# Sequence changes in a minibinder against a PIN domain-containing protein

The target was a PIN domain-containing protein.

Target sequence: MKLIVNTNILFSFFNERSKARELSLLPDLELHSPAFSIGEIAEHRSEILTRFSLSDAQFLLIERLLKVVVKFIKEEEYCEYLSEARKVSPDPNDSDFFALALKFDCPLWSEDKRLKKQSRVKVLSTKELMELQFL

Starting minibinder: QSASSRRRFFRPISSKRAAELFRVAYEVVKEEFRRDDDDGGDIDPEEVLELAAAWFYDLFGVPVEDFADLREEFQQ

Here is the predicted structure of the unmutated complex.
């Protein structure tokens, strides 16, 4: 199952109590994200270290593991979908995630319920994703 | 096997993905041992494996015993 993950799902990968980390280990899930989202992780490094009580070595390990389980897609590969994505996305800041979801014709994994206010891309919460895996 | 009480909703991770993730953990631990070893003491490969296995278990709740072929790879 191919999924687009947003930045907040990527942040939760650093949380040991998160189901997102556990779900990302499943080979049935093919996780993708726009390449800029890994840069957001690096930019918020200090916040992540403090919030989740991580050492520098633990952050490095989890960041490297994240790059193994998520395929990061350069803007050049989805830029032709950005115009349509801007019309679809309820929030302009999420246009890149929608562009990639439109390109791959796959759901977007996000906890943001506002993104469901459109019909072009199926938006799945972590709870909804878990429910699909048990049917 | 695992003492963890964490509930799994899905099948265990595949050997291939687990091997890839464990190699990352092994390399990070090896880098940490190399940086901290100033007196030229021997780096014990089994100690690197033990710490990498502990970090892997802490992160994923999966003991490395489930991947016996990976242990053989790193103990050579």
């Amino acid at each position: 199952m191919k999924l687009i993950v947003n930045t907040n799902i990527l942040f939760s990968f650093f949380n040991e109590r998160s189901k997102a980390r556990e779900l990302s280990l499943l080979p049935d899930l093919e996780l993708h994200s726009p390449a800029f989202s890994i840069g957001e992780i690096a930019e918020h490094r200090s916040e992540i270290l403090t919030r989740f009580s991580l050492s520098d070595a633990q952050f490095l390990l989890i960041e490297r593991l994240l790059k193994v389980v998520v395929k990061f897609i350069k803007e050049e590969e989805y830029c032709e979908y950005l115009s349509e994505a801007r019309k679809v996305s309820p929030d302009p800041n999420d246009s890149d995630f929608f562009a990639l979801a439109l390109k791959f014709d796959c759901p977007l994994w996000s906890e943001d319920k506002r993104l469901k206010k459109q019909s072009r891309v199926k938006v799945l919460s972590t709870k909804e994703l878990m429910e699909l895996q048990f049917l | 096997q695992s003492a963890s009480s964490r509930r799994r909703f899905f099948r265990p991770i595949s050997s291939k993905r687990a091997a890839e993730l464990f190699r990352v953990a092994y390399e990070v631990v090896k880098e940490e041992f190399r940086r901290d070893d100033d007196d030229g003491g021997d780096i014990d490969p089994e100690e690197v494996l033990e710490l990498a296995a502990a970090w892997f278990y802490d992160l994923f709740g999966v003991p490395v015993e489930d991947f016996a072929d990976l242990r053989e790879e790193f103990q050579q």

All structures and binding outcomes described here came from computation, and none was measured experimentally.

## 1. R8->A and L59->F

Binder loop residue R8 became alanine and L59, in helix 2, became phenylalanine. The starting design had no reliable pose from which to assign contacts. The variant ranked about level with it and also lacked a dependable pose, so the starting sequence remained the working design.

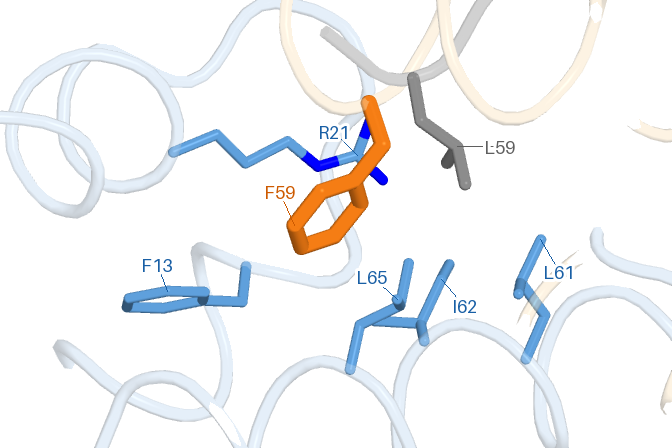
L59->F near target R21, L61, I62 and L65, with the old side chain gray, the new one orange and target residues blue. These views use one predicted model apiece and draw its polar contacts as dashes; the text counts only contacts that most of the models share.

## 2. I13->Y

Binder loop residue I13, whose contacts were likewise undefined, became tyrosine. The modelled interface improved, and this variant became the working design. Y13 packed against target L25, and its broad aromatic ring may have helped settle the binder on this hydrophobic site.

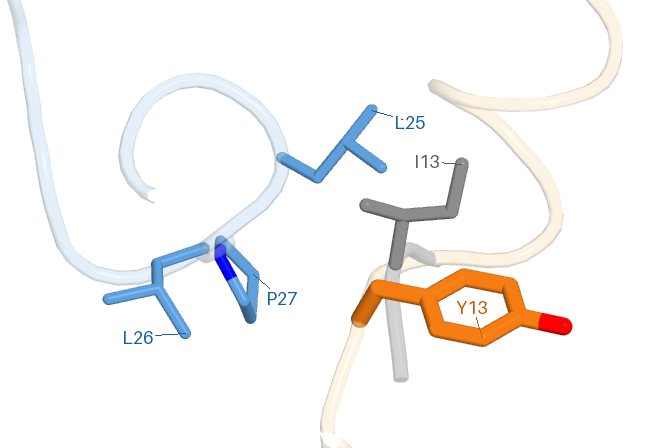
I13->Y with target L25, L26 and P27.

## 3. Q1->M and F60->Y

The binder's N-terminal Q1 had no consistent target contact, while F60 in helix 2 lay against target R21, L25 and L65. The pair of changes was predicted to strengthen binding, and both were carried forward. M1 stayed off the target, and Y60 kept the same partners. A hydroxyl could suit the polar surroundings of R21, but the contacts did not establish which change helped.

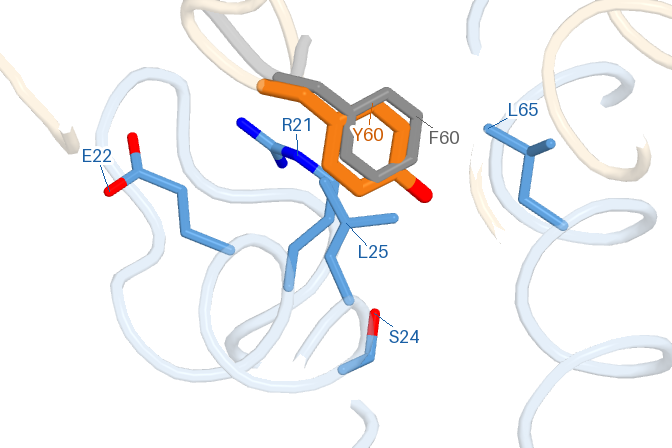
F60->Y with target R21, E22, S24, L25 and L65.

## 4. A25->P

Binder A25, within helix 1, only grazed target L61. Proline here was predicted to destabilize the complex severely and was rejected. No reliable pose remained. Proline lacks the backbone NH needed for helical hydrogen bonding, so it probably distorted the helix.

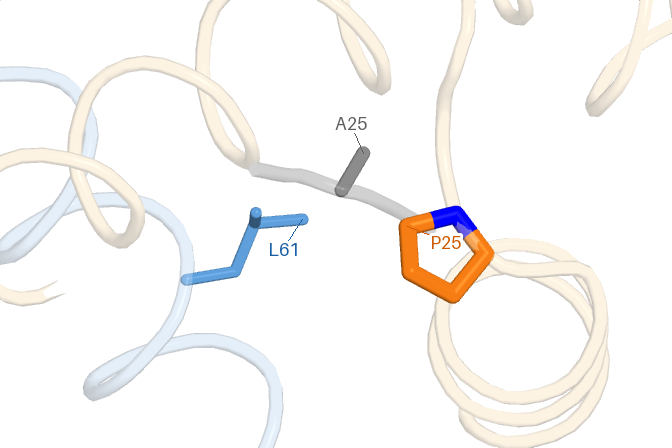
A25->P with target L61, the variant overlaid on the earlier design's pose.

## 5. F9->Y and Y13->V

In the binder's N-terminal loop, F9 made no lasting contact and Y13 rested on target L25. The variant ranked lower and was dropped. Y9 found no steady partner and V13 still reached L25, but binder S14 lost its backbone hydrogen bond to that residue. The smaller valine may have positioned the loop less well, although its effect was not isolated.

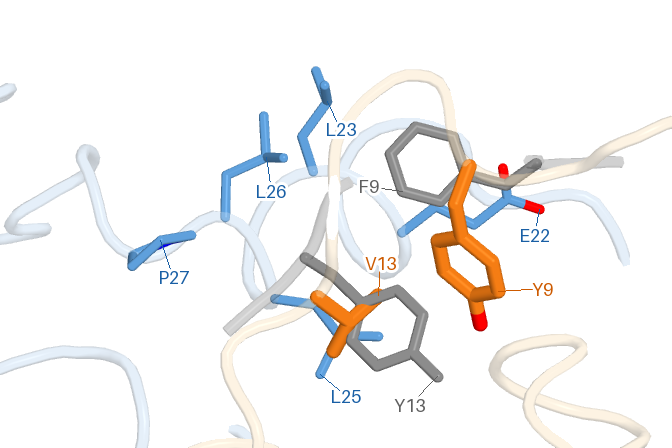
F9->Y and Y13->V with target E22, L23, L25, L26 and P27.

## 6. L21->V and L59->F

Binder L21 in helix 1 packed against target L65, V68 and V69. Binder L59 contacted target R21, L61 and I62, and its backbone hydrogen-bonded to R21. The modelled interface deteriorated, and neither change was kept.

V21 reached only L65, while F59 retained the hydrogen bond but exchanged L61 for L65. Binder Y13 gained target L26, and binder W55 lost target A57. Shorter reach at position 21 or altered fit at 59 could have been responsible.

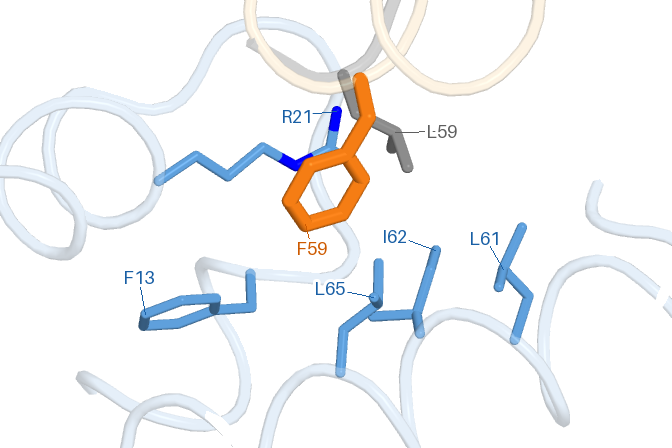
L59->F with target F13, R21, L61, I62 and L65.

## 7. L21->F and L59->Y

The same binder leucines, L21 against target L65, V68 and V69 and L59 against target R21, L61 and I62, both became aromatic. This variant was far inferior by the score and was discarded. It had no dependable pose. One or both rings may have been too bulky for sites that accommodated leucine.

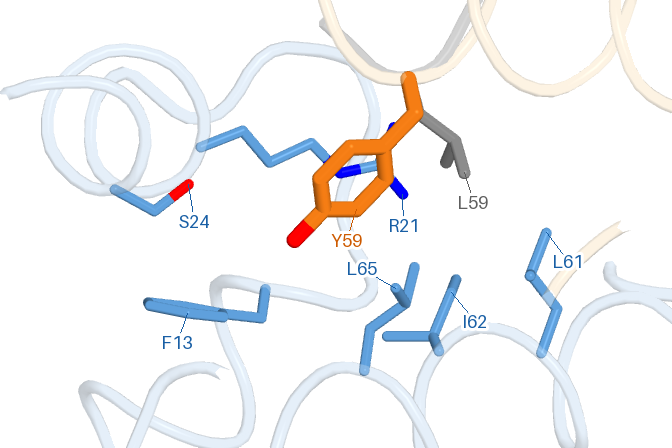
L59->Y with target F13, R21, S24, L61, I62 and L65.

## 8. R8->L and V24->A

Binder R8 had no steady partner, whereas V24 in helix 1 sat against target R64 and L65. The changes were predicted to weaken binding and were not retained. L8 packed against target E22, but A24 only brushed R64, L65 and V68. Losing valine's methyl groups plausibly loosened the helix contact, though the loop change may also have contributed.

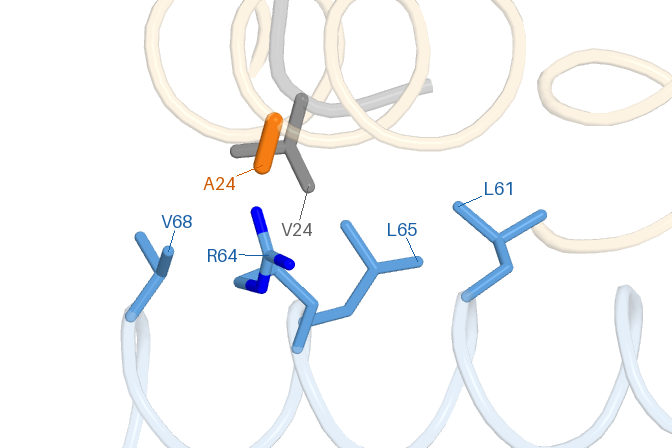
V24->A with target L61, R64, L65 and V68.

## 9. L59->V

Binder L59, which contacted target R21, L61 and I62, was changed alone to valine. The variant ranked much lower, leaving the working design unchanged. V59 touched only R21 and no longer made the backbone hydrogen bond, and neighboring binder Y60 lost target L65. The shorter, β-branched side chain apparently could not fill the leucine's hydrophobic site.

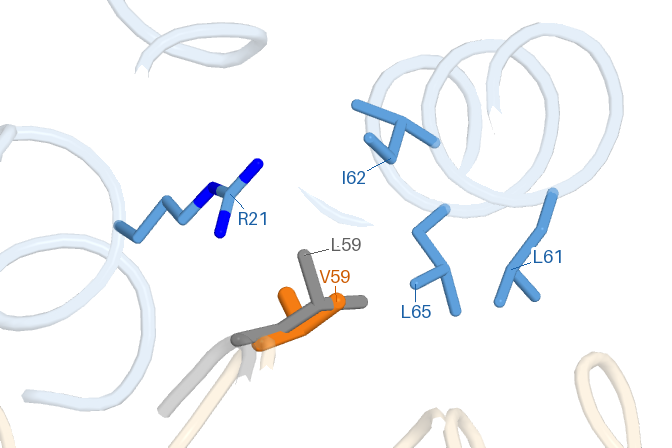
L59->V with target R21, L61, I62 and L65.

## 10. A18->L and L59->V

Binder A18 in helix 1 lightly touched target L25. Its change to leucine was combined with valine in place of L59, the partner of target R21, L61 and I62. The complex was predicted to be destabilized, and the variant was set aside.

L18 packed against L25. V59 kept the hydrogen bond to R21 and reached target L65, but again missed L61 and I62. The penalty was smaller than for L59->V alone, suggesting partial compensation by L18.

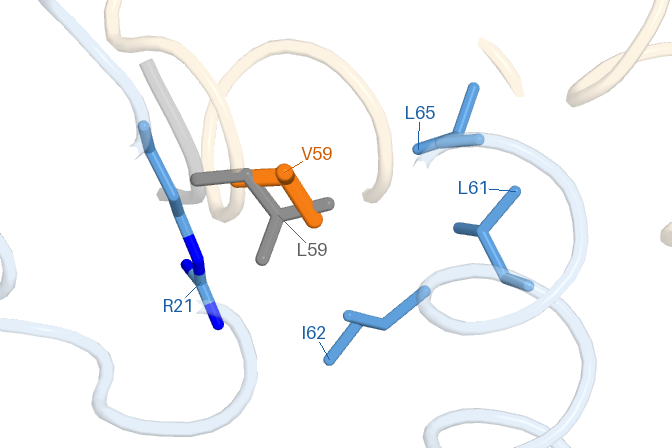
L59->V with target R21, L61, I62 and L65.

## 11. R11->Q and E20->D

Binder loop residue R11 grazed target L135, and E20 in helix 1 lay against target V68. The variant was inferior by the score and was not adopted. Neither new residue held a steady contact, although binder F10 gained target E22. Shortening both side chains, or aspartate's weaker preference for helices, may have mattered.

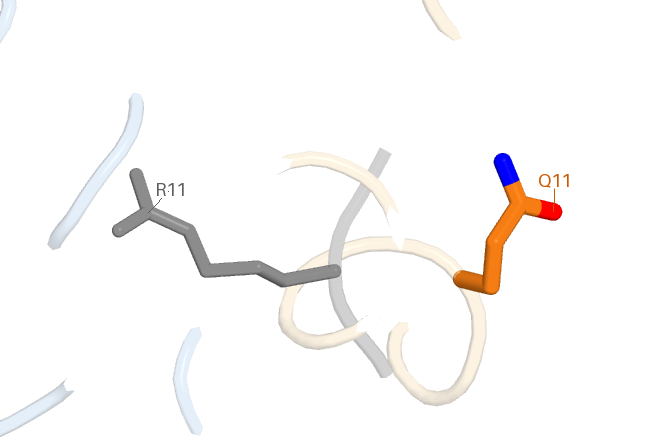
R11->Q, with the old binder overlaid on the new pose and no target residue near enough to draw.

## 12. R17->H and V28->M

Both changes lay in binder helix 1. R17 hydrogen-bonded to the backbone of target S24 and packed against target L25, while V28 contacted target L61 and R64. The modelled interface deteriorated sharply, and the pair was rejected. No trustworthy pose was obtained. Histidine lacks arginine's reach and methionine might crowd the valine's site, so either could have caused the loss.

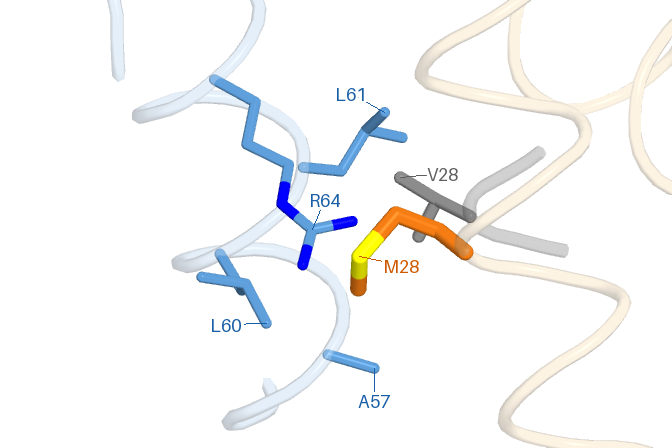
V28->M with target A57, L60, L61 and R64.

## 13. R8->A and L59->F

The changes from variant 1 were applied to the current working design, in which binder R8 had no steady contact and L59 engaged target R21, L61 and I62. This time they were predicted to weaken binding, and they were again left out.

A8 grazed target F134. F59 exchanged L61 for L65 and lost the hydrogen bond to R21. Binder W55 shifted from target A57 to L65, binder Y60 lost L65, and binder F10 gained target E22 and L26. The ring seemed to rearrange the packing of helix 2, though its effect was not separated from that of A8.

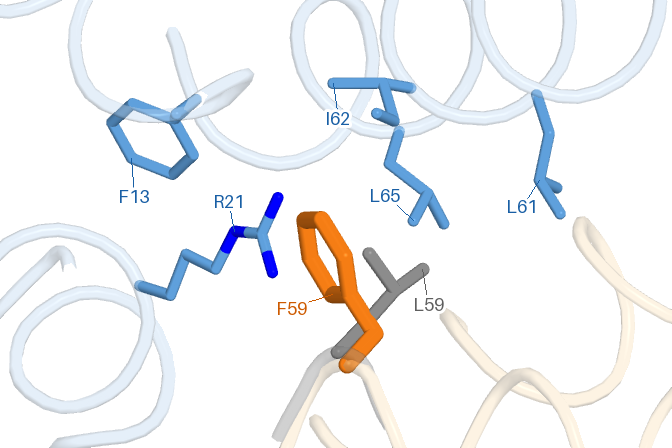
L59->F with target F13, R21, L61, I62 and L65.

## 14. S14->N and Q75->L

Binder loop residue S14 formed a backbone-to-backbone hydrogen bond with target L25 and packed against target P27. Q75, in binder helix 3, had no consistent contact. The changes were predicted to stabilize the complex greatly, and the variant became the working design.

N14 kept the hydrogen bond but not the P27 contact, L75 stayed off the target, and binder R17 shifted its packing from target L25 to V69. Asparagine may have favored a better loop conformation, but the contacts explained neither the size of the gain nor which change produced it.

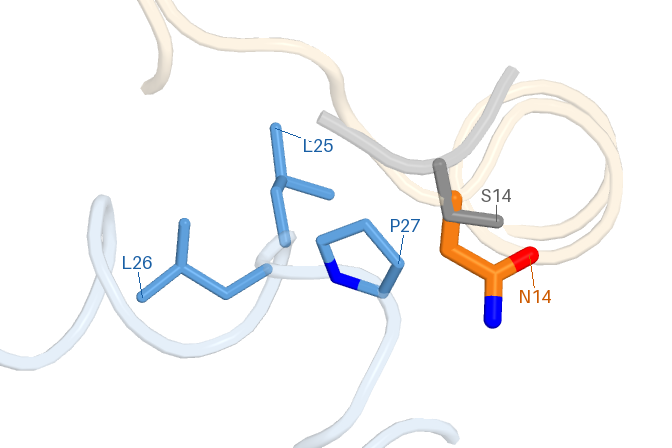
S14->N with target L25, L26 and P27.

## 15. P12->Q

Binder loop residue P12 made only light contact with target L26 and P27. With glutamine, the variant ranked far lower and was dropped. Q12 still grazed P27, but the loop's contacts rearranged. Binder R8 lost a salt bridge to target E22 and moved away from the like-charged target R17. Binder R6 paired with E22 instead, and binder F9 gained target L26 and F134. Proline's value probably lay in constraining the loop backbone.

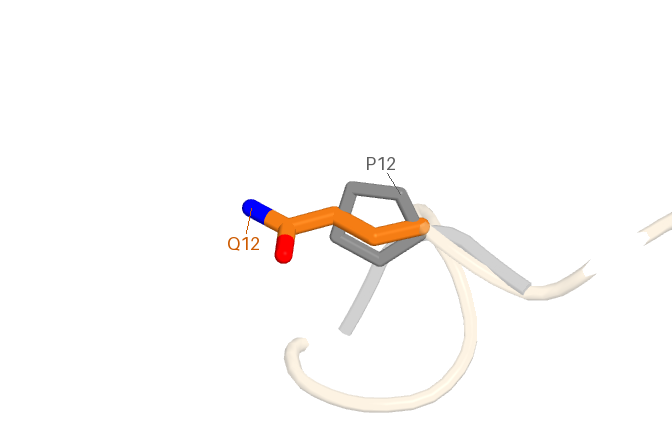
P12->Q, with no target residue near enough to draw.

## 16. S5->E and F9->L

In the binder loop, S5 had no steady partner, and F9 now lay against target E22. The modelled interface deteriorated, so neither change was kept. E5 and L9 made no lasting contacts, and the salt bridge from binder R8 to E22 disappeared, although binder N14 and R17 gained target P27 and L25, respectively. Removing the ring or adding negative charge may have drawn the loop away from E22.

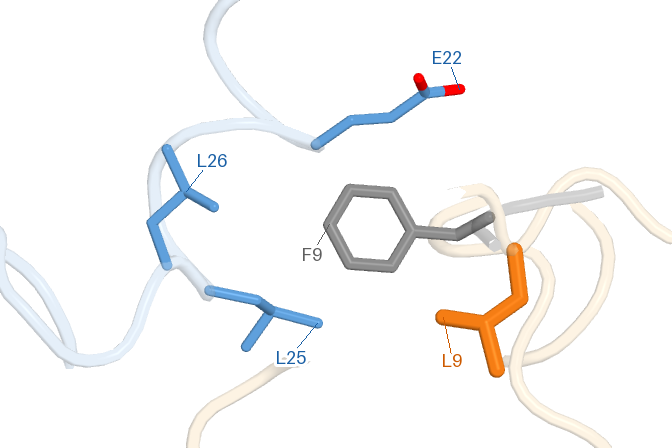
F9->L with target E22, L25 and L26.

## 17. I43->V

Binder I43, in the loop between helices 1 and 2, had no consistent target contact. Valine left predicted binding essentially unchanged, and the working design stood. V43 also stayed off the target, while binder W55 gained target Q58. The result fitted a conservative change away from the interface.

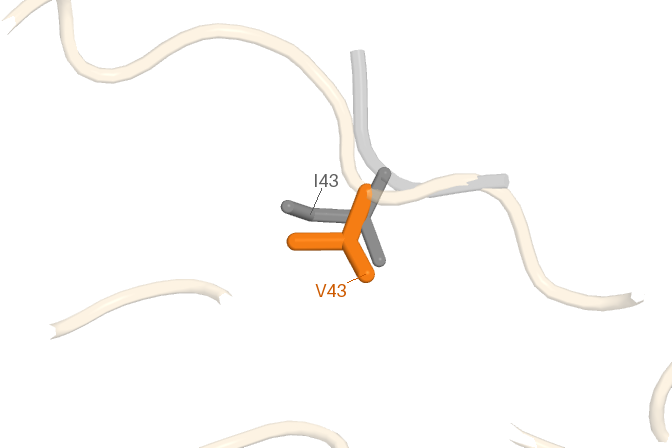
I43->V, with no target residue near enough to draw.

## 18. P12->Q and E32->D

Binder P12 brushed target L26 and P27, and E32 in helix 1 contacted target A57. Together the changes were predicted to weaken binding substantially, and they were discarded.

D32 retained A57, whereas Q12 had no steady contact. Binder R8 again lost its salt bridge to target E22, and binder R17 lost a hydrogen bond to the backbone of target L29, despite new packing on target L25, L26 and P27. P12->Q alone had carried a similarly large penalty, making it the likely cause.

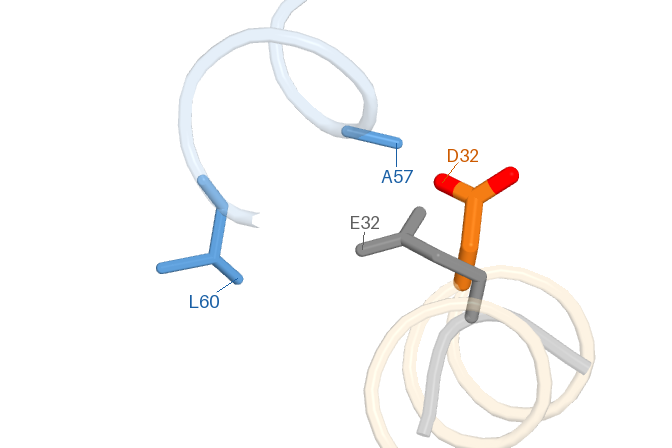
E32->D with target A57 and L60.

## 19. E20->A

Binder E20 in helix 1 packed against target V68. The alanine variant ranked about the same and did not replace the working design. A20 only grazed V68, suggesting that glutamate's charge and packing added little here, or that alanine's strong helix preference offset their loss.

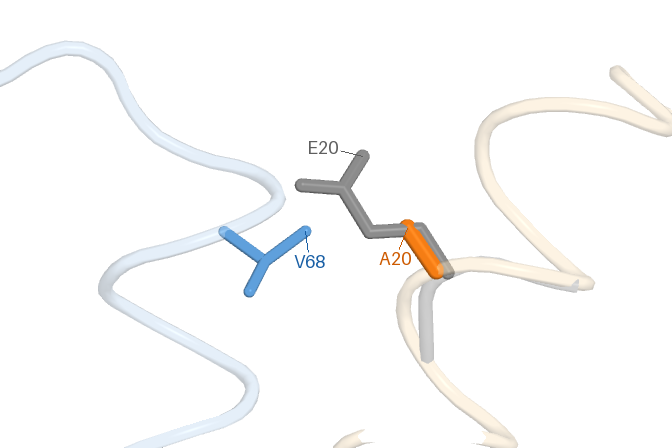
E20->A with target V68.

## The best design and what the target favored

Variant 14 was the best design. It carried Q1->M, I13->Y, S14->N, F60->Y and Q75->L, had a confidently predicted interface, and ranked far above the starting sequence.

Final minibinder: MSASSRRRFFRPYNSKRAAELFRVAYEVVKEEFRRDDDDGGDIDPEEVLELAAAWFYDLYGVPVEDFADLREEFLQ

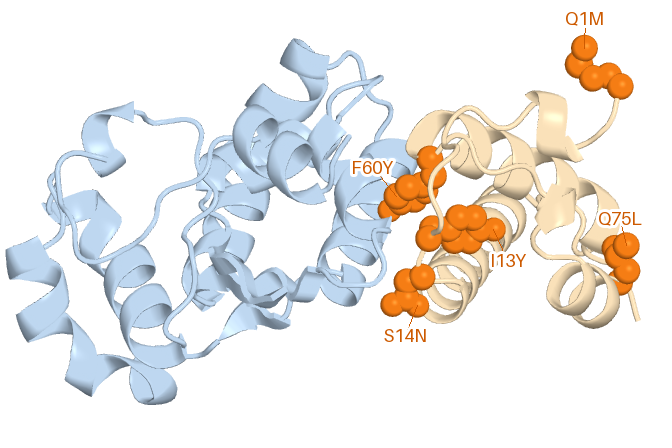
The whole final complex, with the target pale blue, the binder pale orange and side chains that differ from the start as orange spheres.

The predictions favored aliphatic side chains of matched size against the target helix bearing L61, I62, L65, V68 and V69. Binder L21, V24, V28 and L59 supplied these, supported by aromatic W55 and Y60 and by a salt bridge from binder E31 to target R64. The evidence was clearest for leucine at 59, since the other three positions were changed only in pairs.

Around target S24 to L29, the favored binder offered an aromatic Y13 against L25, a backbone hydrogen bond from N14, and a long R17 donating hydrogen bonds to the target backbone. Binder P12 appeared to hold the loop so that R8 and F9 could meet target E22. Binder positions 20 and 43 tolerated alanine and valine, respectively.

The predictions argued against proline at position 25 within helix 1, glutamine in place of the loop proline, and valine at position 59. Less directly, they disfavored aromatic rings at 21 or 59 and smaller side chains at 13, 21 or 24.